Side-chain swaps in an antibody Fv modelled against a DUF2283 protein

The target was a DUF2283 domain-containing protein from Aquificae, possibly a single domain of it: MKVQYFPDTDTLYIELINATSVESEEIMEDIVVDYDTRGRIVGIEIEHFTERFRDKPVDIPIKLTSA

The starting Fv, with heavy (HC) and light (LC) chains each numbered sequentially: VH: QVQLQQSGAELVRPGTSVKMSCKAAGYTFLAEVAGWIKQRPGHGLEWIGDIFPLIGISNYNEKFKVKATLTADTSSVTAYMQLSSLTSEDSAIYYCTRTYLYTFLYWGQGTLVTVSA VL: DIVMTQSPSSLAMSVGQKVTLSCKSSQSVYSSKRNKNYLAWYQQKPGQSPKMLVYFASIRASGVPDRFIGSGSGTDFTLTISSVQAEDLADYFCQQSLNGRSTFGAGTKLELK

Predicted starting complex, target first:
Amino acid sequence: MKVQYFPDTDTLYIELINATSVESEEIMEDIVVDYDTRGRIVGIEIEHFTERFRDKPVDIPIKLTSA
Amino acid sequence: QVQLQQSGAELVRPGTSVKMSCKAAGYTFLAEVAGWIKQRPGHGLEWIGDIFPLIGISNYNEKFKVKATLTADTSSVTAYMQLSSLTSEDSAIYYCTRTYLYTFLYWGQGTLVTVSA
Amino acid sequence: DIVMTQSPSSLAMSVGQKVTLSCKSSQSVYSSKRNKNYLAWYQQKPGQSPKMLVYFASIRASGVPDRFIGSGSGTDFTLTISSVQAEDLADYFCQQSLNGRSTFGAGTKLELK
């Protein structure tokens, strides 16, 4: 799992699986999920990241369950 | 298919809090967003908020931002909503949902909350 | 908030008749980013939870009979029931969900004569 921040687009990216993304979907305002050909979540994009979390460090608790 | 089972009806006093649950049975996708809807005669359907359990992020209707608190437990596939500082206006049926593409695809049976002095 | 206005508020029809329900939004519910109208229709029978009939204005949900036809774009939407059946007695709600901030119409009550 890798976390990367892109300052020029104010986007935080969370890579869950190192696989090719073939489809993306906005599931909530500013939250985009990337999927592979098998329908697995490979990444999560948090857009407008600093606007959403402008006052505090962000703790993102991720609990992964086996498929 | 997903079946959503909500906790039972609540009869509570004004000024108290109530916490209800919504558990998914069957297969669910990790990207499902859990939503909550209020239904009261004469006031129609009102969206309260959503939670994305995987990363714990919630969005609220501003009308409910102080009233409602959404949490989730991904290991038990359960979403929770707590309503605080209850008044008679909080008497309603509360539905949980699982959303897909911003639509409410799966609905629980509803939890009736009655706030009575 | 985007206000959703449904008409009529109630309607009485005979089995086999065509029914057209209107839903109008105070602002466009079209997303150019997704090229979709974020408009859904729900059926709620007495004593039951709502059930999704149509999403993205015109796509029927799985298991929904072909007689339910959603159409429209922007701010003006309709749900047509091409031949009403006895089991269609229900309240019908439209919902916009542009940017994930849902609002609902007040509903249309469909009664059978």

All structures and binding effects reported here were predicted by computation, not measured in a laboratory.

1. The first variant changed HC leucine 54 to alanine and HC isoleucine 57 to aspartate, both in CDR-H2. Leu54 had rested on target Ile44, and Ile57 on target Ile31, Ile46 and Phe53. In prediction, the mutant looked like a large step backward and had no reliable placement. Removing bulk and adding charge probably both disfavored this hydrophobic patch.

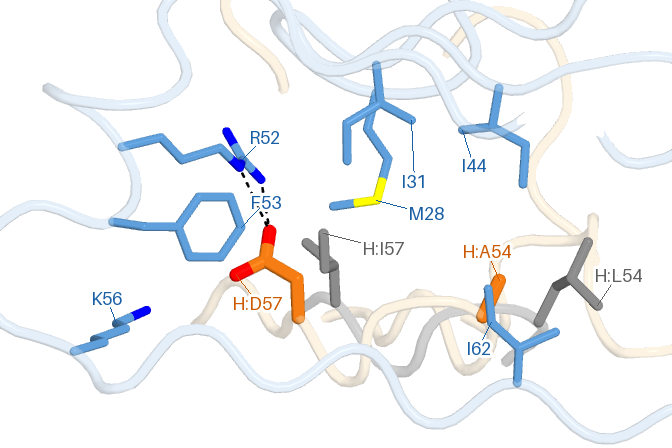
HC leucine 54 to alanine and isoleucine 57 to aspartate near target Ile31, Ile44 and Phe53, with old side chains gray, new ones orange and target residues blue. Here and below, any dashes link polar atoms that lie close in one sampled model; the description keeps to bonds found in a majority of the models.

2. HC valine 33 to glutamate was paired with LC arginine 34 to tyrosine. Val33 had lain against target Ile27 and Met28, while Arg34 grazed target Ser24, Glu25 and Glu26. The prediction: a much worse binder, with an uncertain pose. The pair plausibly put an acid against nonpolar residues while withdrawing positive charge from an acidic stretch.

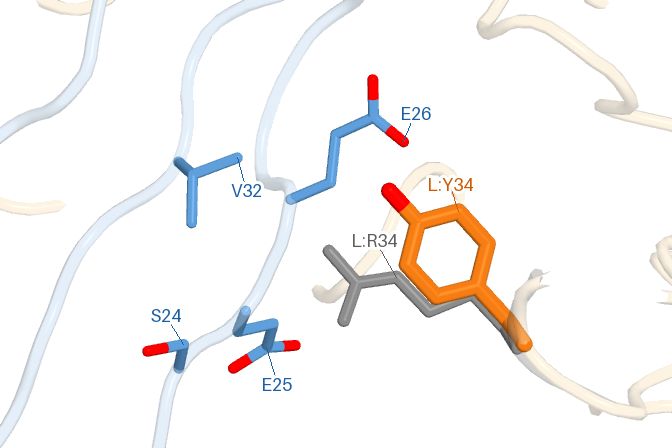
LC arginine 34 to tyrosine, overlaid on the earlier pose, beside target Ser24, Glu25 and Glu26.

3. HC isoleucine 55 to alanine accompanied HC asparagine 59 to leucine. Ile55 had contacted target Ile44, Ile60 and Ile62; Asn59 had touched target Met28 and hydrogen-bonded to target Arg52. Predicted binding showed a loss relative to the incumbent, still the starting design. No dependable complex emerged, perhaps because alanine offered little packing and leucine's side chain could not hydrogen-bond.

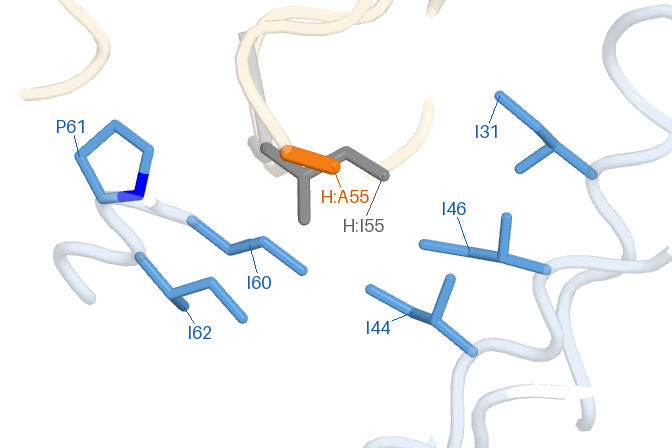
HC isoleucine 55 to alanine among target Ile44, Ile60 and Ile62.

4. This variant combined HC glutamate 32 to arginine, HC leucine 54 to phenylalanine and LC asparagine 99 to threonine. Glu32 had lacked a steady partner, Leu54 met target Ile44, and Asn99 brushed target Glu29. The mutant looked like an improvement in the model and became the incumbent. Arg32 formed salt bridges with target Glu23 and Glu25 and leaned on target Tyr35. Phe54 reached target Leu16, Ile41, Ile44 and Ile62, whereas Thr99 remained peripheral. HC Ala31 and Leu101 gained backbone hydrogen bonds to target Tyr35 and Glu25, respectively, and LC Arg34 paired with target Glu26, although HC Phe52 and Ile55 shed some packing. Complementary charge and fuller hydrophobic coverage were likely contributors, but neither was isolated.

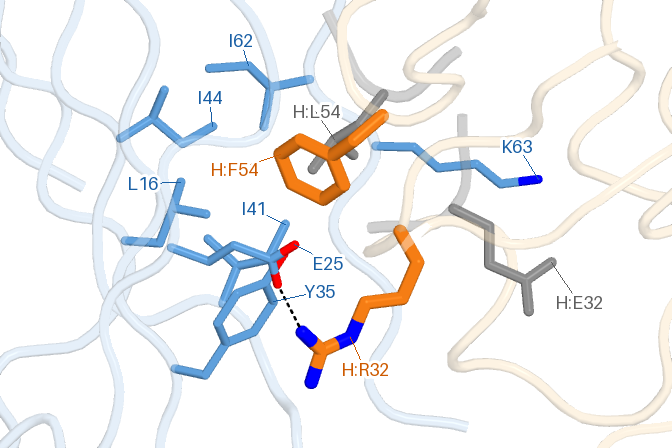
HC glutamate 32 to arginine and leucine 54 to phenylalanine, with target Leu16, Glu25, Tyr35, Ile41 and Ile44.

5. HC aspartate 50 to glutamate and HC isoleucine 51 to leucine altered two CDR-H2 residues that had only skimmed target Met28. The computed result: a much worse binder, without a settled pose. Such faint contacts did not explain the loss; the swaps may have disturbed the loop's support.

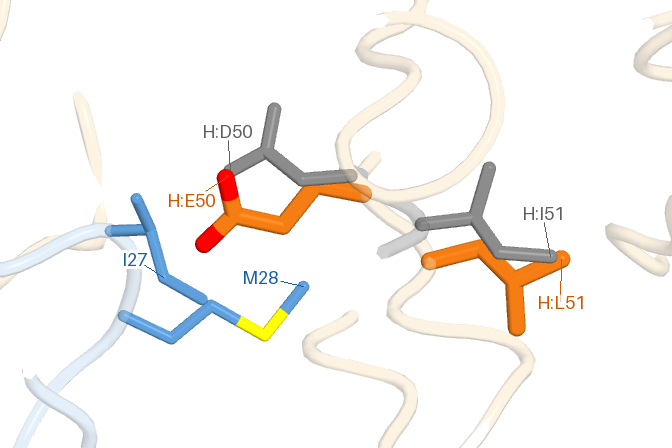
HC aspartate 50 to glutamate and isoleucine 51 to leucine, overlaid on the earlier pose, near target Ile27 and Met28.

6. Three HC swaps followed: valine 33 to phenylalanine, asparagine 59 to methionine and tyrosine 102 to lysine. Val33 had packed against target Ile27 and Met28, which Asn59 now only brushed. Tyr102, in CDR-H3, had covered target Glu26 through Met28, hydrogen-bonding to Glu26 and the backbone of Met28 and Glu29. Predicted binding fell far below the incumbent's, and placement was unreliable. Phenylalanine may have crowded the site, and lysine may have suited its nonpolar part poorly.

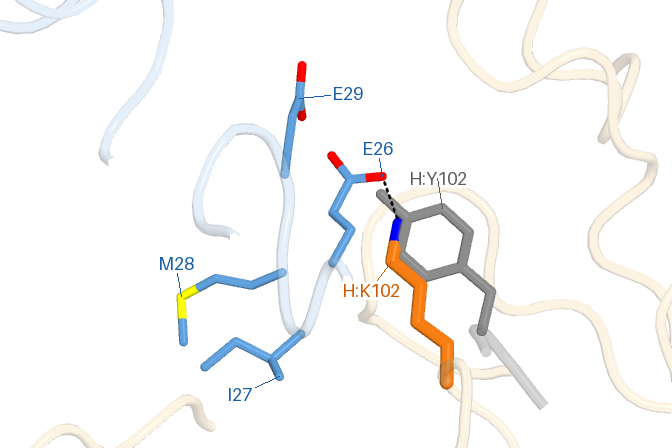
HC tyrosine 102 to lysine alongside target Glu26 through Glu29.

7. The HC swaps here were tyrosine 27 to proline, arginine 32 to leucine and tyrosine 100 to isoleucine. Tyr27 had no lasting contact, Arg32 bridged target Glu23 and Glu25, and Tyr100 grazed those same acids. The mutant looked like a large predicted setback, with no credible pose. Leucine could not form salt bridges, and proline may have distorted CDR-H1.

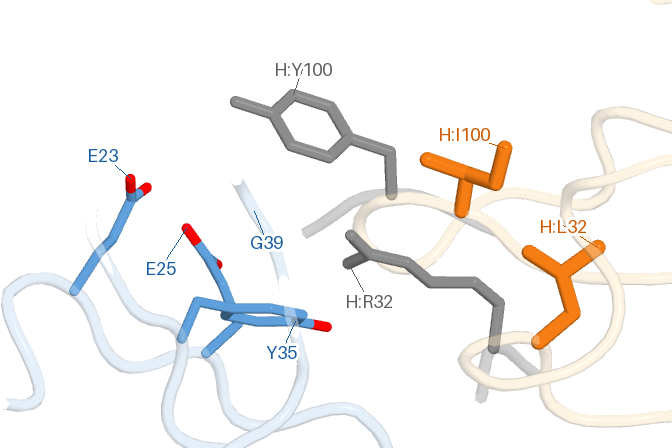
HC arginine 32 to leucine and tyrosine 100 to isoleucine near target Glu23, Glu25 and Tyr35.

8. HC arginine 32 to tyrosine, tyrosine 100 to phenylalanine and tyrosine 102 to methionine were applied together. The first two positions had faced target Glu23 and Glu25, and the third target Glu26 through Glu29. The prediction: a worse binder. Tyr32 and Phe100 found no steady partners, while Met102 packed on target Glu26 and Ile27. HC Phe52 gained packing, but the HC Ala31 hydrogen bond and LC Arg34 salt bridge disappeared. Losing Arg32's charge pairing was a plausible cause.

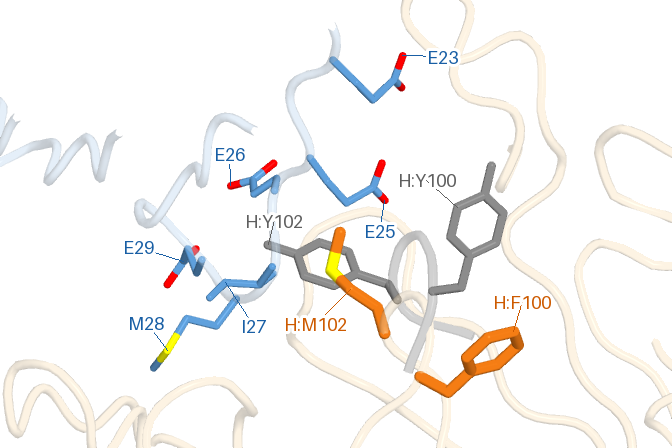
HC tyrosine 100 to phenylalanine and tyrosine 102 to methionine along target Glu23 and Glu25 through Glu29.

9. HC tyrosine 27 to glycine joined HC leucine 101 to isoleucine. Tyr27 had no stable target contact; Leu101 had both packed on target Glu25 and bonded to it through its backbone. Modelled binding showed a loss against the incumbent. Ile101 kept the bond but not the packing, and LC Arg34 lost its salt bridge, although HC Phe52 and Asn59 gained contacts. Isoleucine's branching may have fitted less well, or glycine may have loosened CDR-H1.

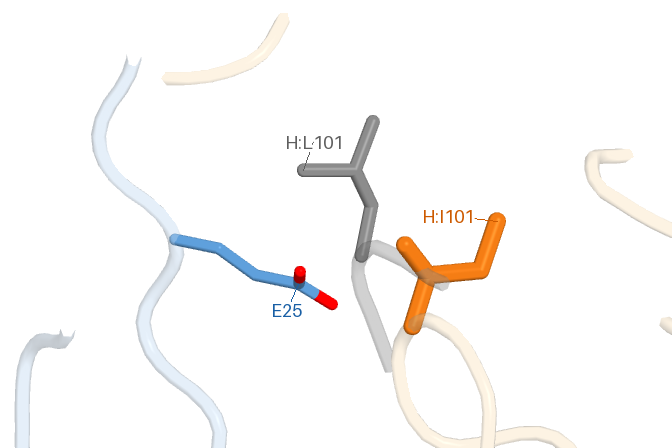
HC leucine 101 to isoleucine beside target Glu25.

10. HC aspartate 50 to tyrosine came with HC isoleucine 55 to leucine. Asp50 had grazed target Met28, and Ile55 had rested on target Ile60. In prediction, the mutant looked like an even trade, and the incumbent stayed. Tyr50 remained marginal, Leu55 met target Ile44 instead, and HC Ile57 shifted from target Ile31 to Met28. Hydrophobic contacts were apparently exchanged with little net effect.

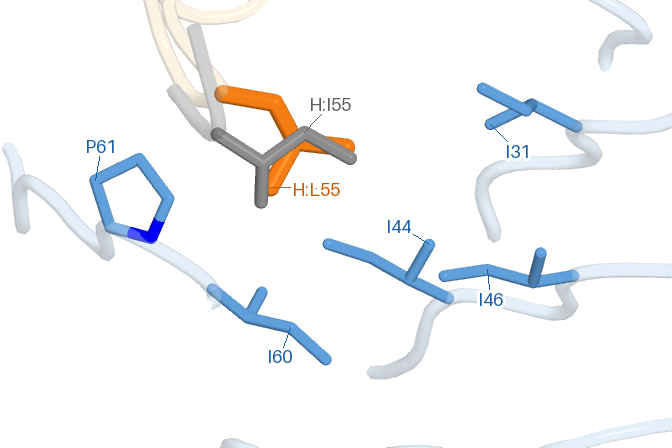
HC isoleucine 55 to leucine near target Ile44, Ile46 and Ile60.

11. This variant carried HC arginine 32 to lysine, HC asparagine 59 to aspartate and LC arginine 34 to serine. Arg32 had paired with target Glu23 and Glu25, Arg34 with target Glu26, and Asn59 had skimmed target Met28. The computed outcome: a much worse binder, lacking a trustworthy pose. Removing one positive charge and adding an acid probably mismatched this acidic surface.

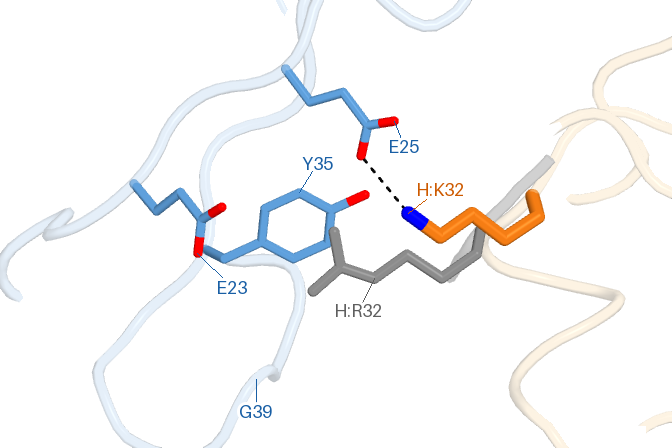
HC arginine 32 to lysine facing target Glu23, Glu25 and Tyr35.

12. HC isoleucine 51 to leucine and phenylalanine 52 to leucine accompanied LC arginine 34 to threonine. Ile51 had brushed target Met28, Phe52 had covered target Ile27, Val33 and Ile41, and Arg34 had bridged to target Glu26. Predicted binding dropped far below the incumbent's, with no secure placement. The lost ring, the lost charge or the recurring Leu51 could each have been responsible.

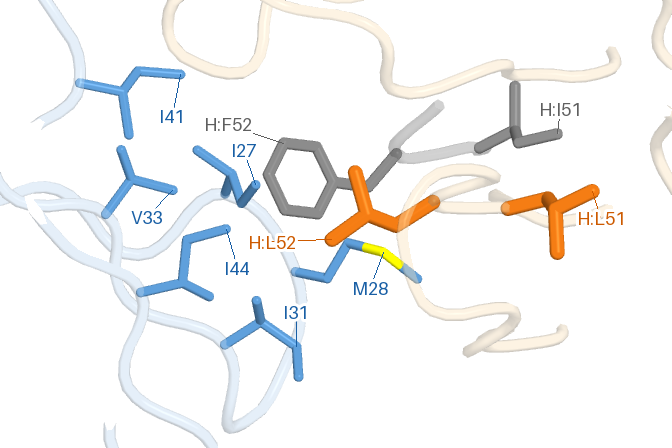
HC isoleucine 51 to leucine and phenylalanine 52 to leucine against target Ile27, Met28, Val33 and Ile41.

13. HC phenylalanine 54 to tyrosine was combined with HC tyrosine 102 to glutamine. Phe54 had sat among target Leu16, Ile41, Ile44 and Ile62, and Tyr102 along target Glu26 through Glu29. The mutant looked like a large step backward in the model, its pose unresolved. Both swaps added polarity where nonpolar packing probably mattered.

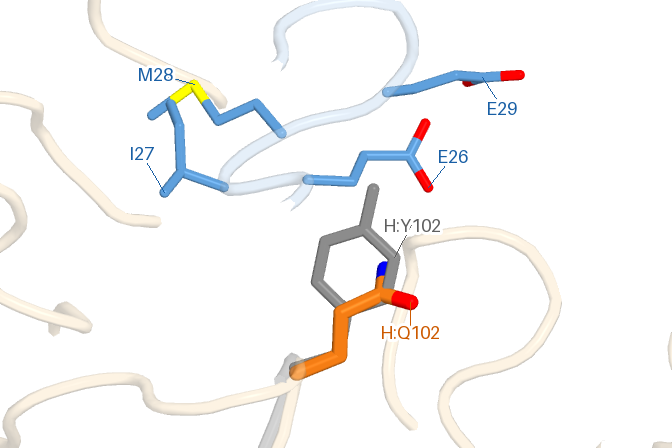
HC tyrosine 102 to glutamine, overlaid on the earlier pose, beside target Glu26 through Glu29.

14. HC isoleucine 55 to leucine returned, now with LC serine 31 to tyrosine in CDR-L1. Ile55 had touched target Ile60, while Ser31 had no regular partner. The prediction: a better binder, which became the incumbent. Leu55 spanned target Ile44 and Ile60, and Tyr31 both packed on and hydrogen-bonded to target Glu26, though HC Ile57 left target Ile31. Since Leu55 had appeared in the neutral variant 10, tyrosine's added reach was the likelier, though unproven, explanation.

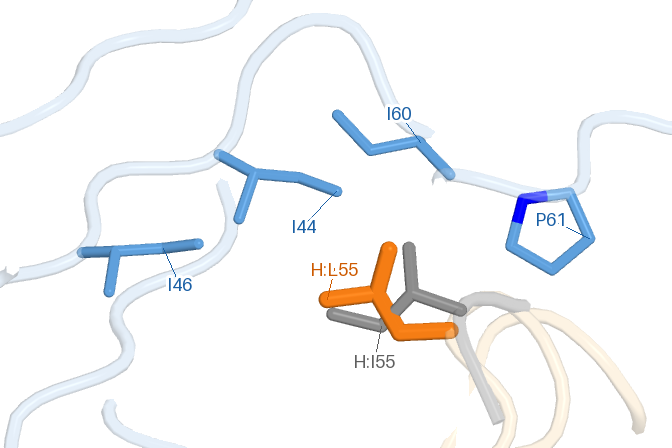
HC isoleucine 55 to leucine with target Ile44, Ile46, Ile60 and Pro61.

15. HC arginine 32 to asparagine and isoleucine 51 to valine were made alongside LC tyrosine 31 to histidine. Arg32 had engaged target Glu23, Glu25 and Tyr35, Ile51 had grazed target Met28, and Tyr31 had held target Glu26. Computed binding showed a large loss, and no convincing complex formed. Shorter side chains may have released the acidic strand at two points.

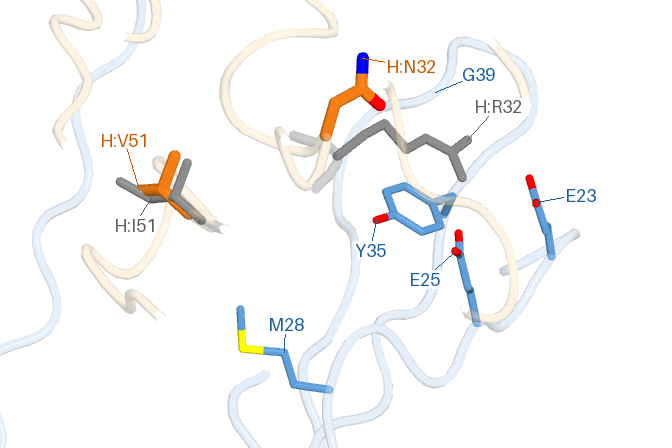
HC arginine 32 to asparagine and isoleucine 51 to valine, overlaid on the earlier pose, near target Glu23, Glu25 and Met28.

16. HC arginine 32 to lysine and valine 33 to phenylalanine were joined by LC arginine 34 to lysine. The arginines had bridged to target Glu23, Glu25 and Glu26, and Val33 had contacted target Ile27. The mutant looked like a large predicted setback, with doubtful placement. Because charge was conserved, the cause may have been crowding by Phe33 or loss of arginine's broader hydrogen-bonding group.

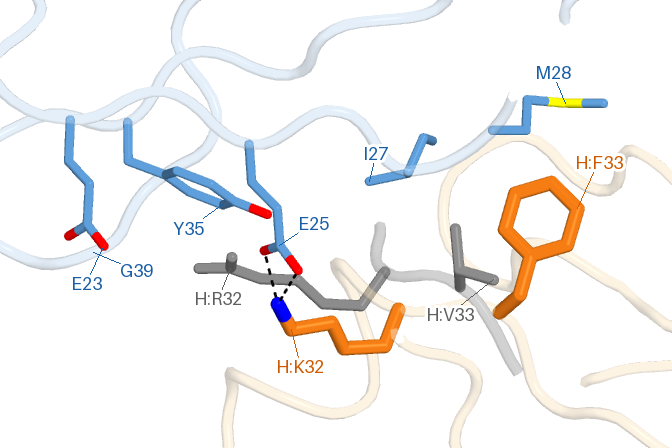
HC arginine 32 to lysine and valine 33 to phenylalanine near target Glu23, Glu25, Ile27 and Met28.

17. HC leucine 30 to alanine was paired with HC tyrosine 102 to methionine. Leu30 had no persistent contact, whereas Tyr102 had packed and hydrogen-bonded along target Glu26 through Glu29. The modelled result: a better binder, and the new incumbent. Ala30 made no steady contact, and Met102 lay on target Glu26 and Met28 without tyrosine's hydrogen bonds. LC Lys33 gained a salt bridge to target Glu26, LC Thr99 packed on target Glu29, and HC Val33 regained target Met28 as HC Asn59 lost it. Flexible methionine may have let its neighbors approach, although Ala30 could have contributed. Its appearance in the poorer variant 8 had coincided with losing Arg32.

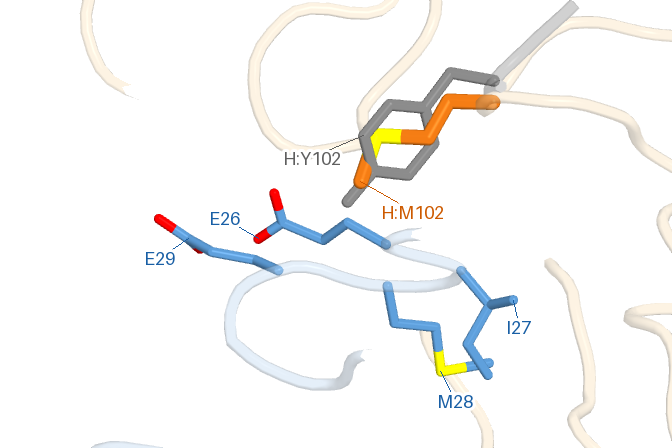
HC tyrosine 102 to methionine against target Glu26 through Glu29.

Variant 17 was the best overall, predicted to bind far better than the starting Fv, with moderate confidence in its interface. It carried HC Ala30, Arg32, Phe54, Leu55 and Met102, and LC Tyr31 and Thr99.

Its sequence was: VH: QVQLQQSGAELVRPGTSVKMSCKAAGYTFAARVAGWIKQRPGHGLEWIGDIFPFLGISNYNEKFKVKATLTADTSSVTAYMQLSSLTSEDSAIYYCTRTYLMTFLYWGQGTLVTVSA VL: DIVMTQSPSSLAMSVGQKVTLSCKSSQSVYYSKRNKNYLAWYQQKPGQSPKMLVYFASIRASGVPDRFIGSGSGTDFTLTISSVQAEDLADYFCQQSLTGRSTFGAGTKLELK

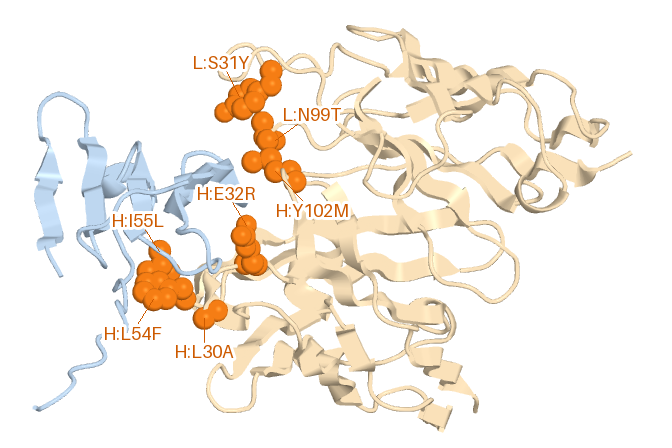
The final complex, with the target pale blue, the binder pale orange and side chains differing from the start as orange spheres.

Taken together, the predictions favored two kinds of complementarity. The target's acidic residues called for positive charge and hydrogen-bond donors: HC Arg32 at Glu23 and Glu25, HC Leu101 with its backbone bond to Glu25, and LC Tyr31, Lys33 and Arg34 at Glu26, with Lys33 also reaching target Asp30 and Glu47. The hydrophobic face called for phenylalanines at HC 52 and 54 over target Ile41 and Ile44, supported by aliphatic HC Leu55 and Ile57. Around target Ile27 and Met28, the models preferred compact valine at HC 33 and methionine or tyrosine at HC 102.

The predictions disfavored replacing either arginine, even with lysine, shrinking or adding polarity to the hydrophobic contacts, enlarging HC Val33, and altering HC Tyr27, Ile51 or Asn59. Because every variant combined swaps, these preferences remained inferences about individual positions.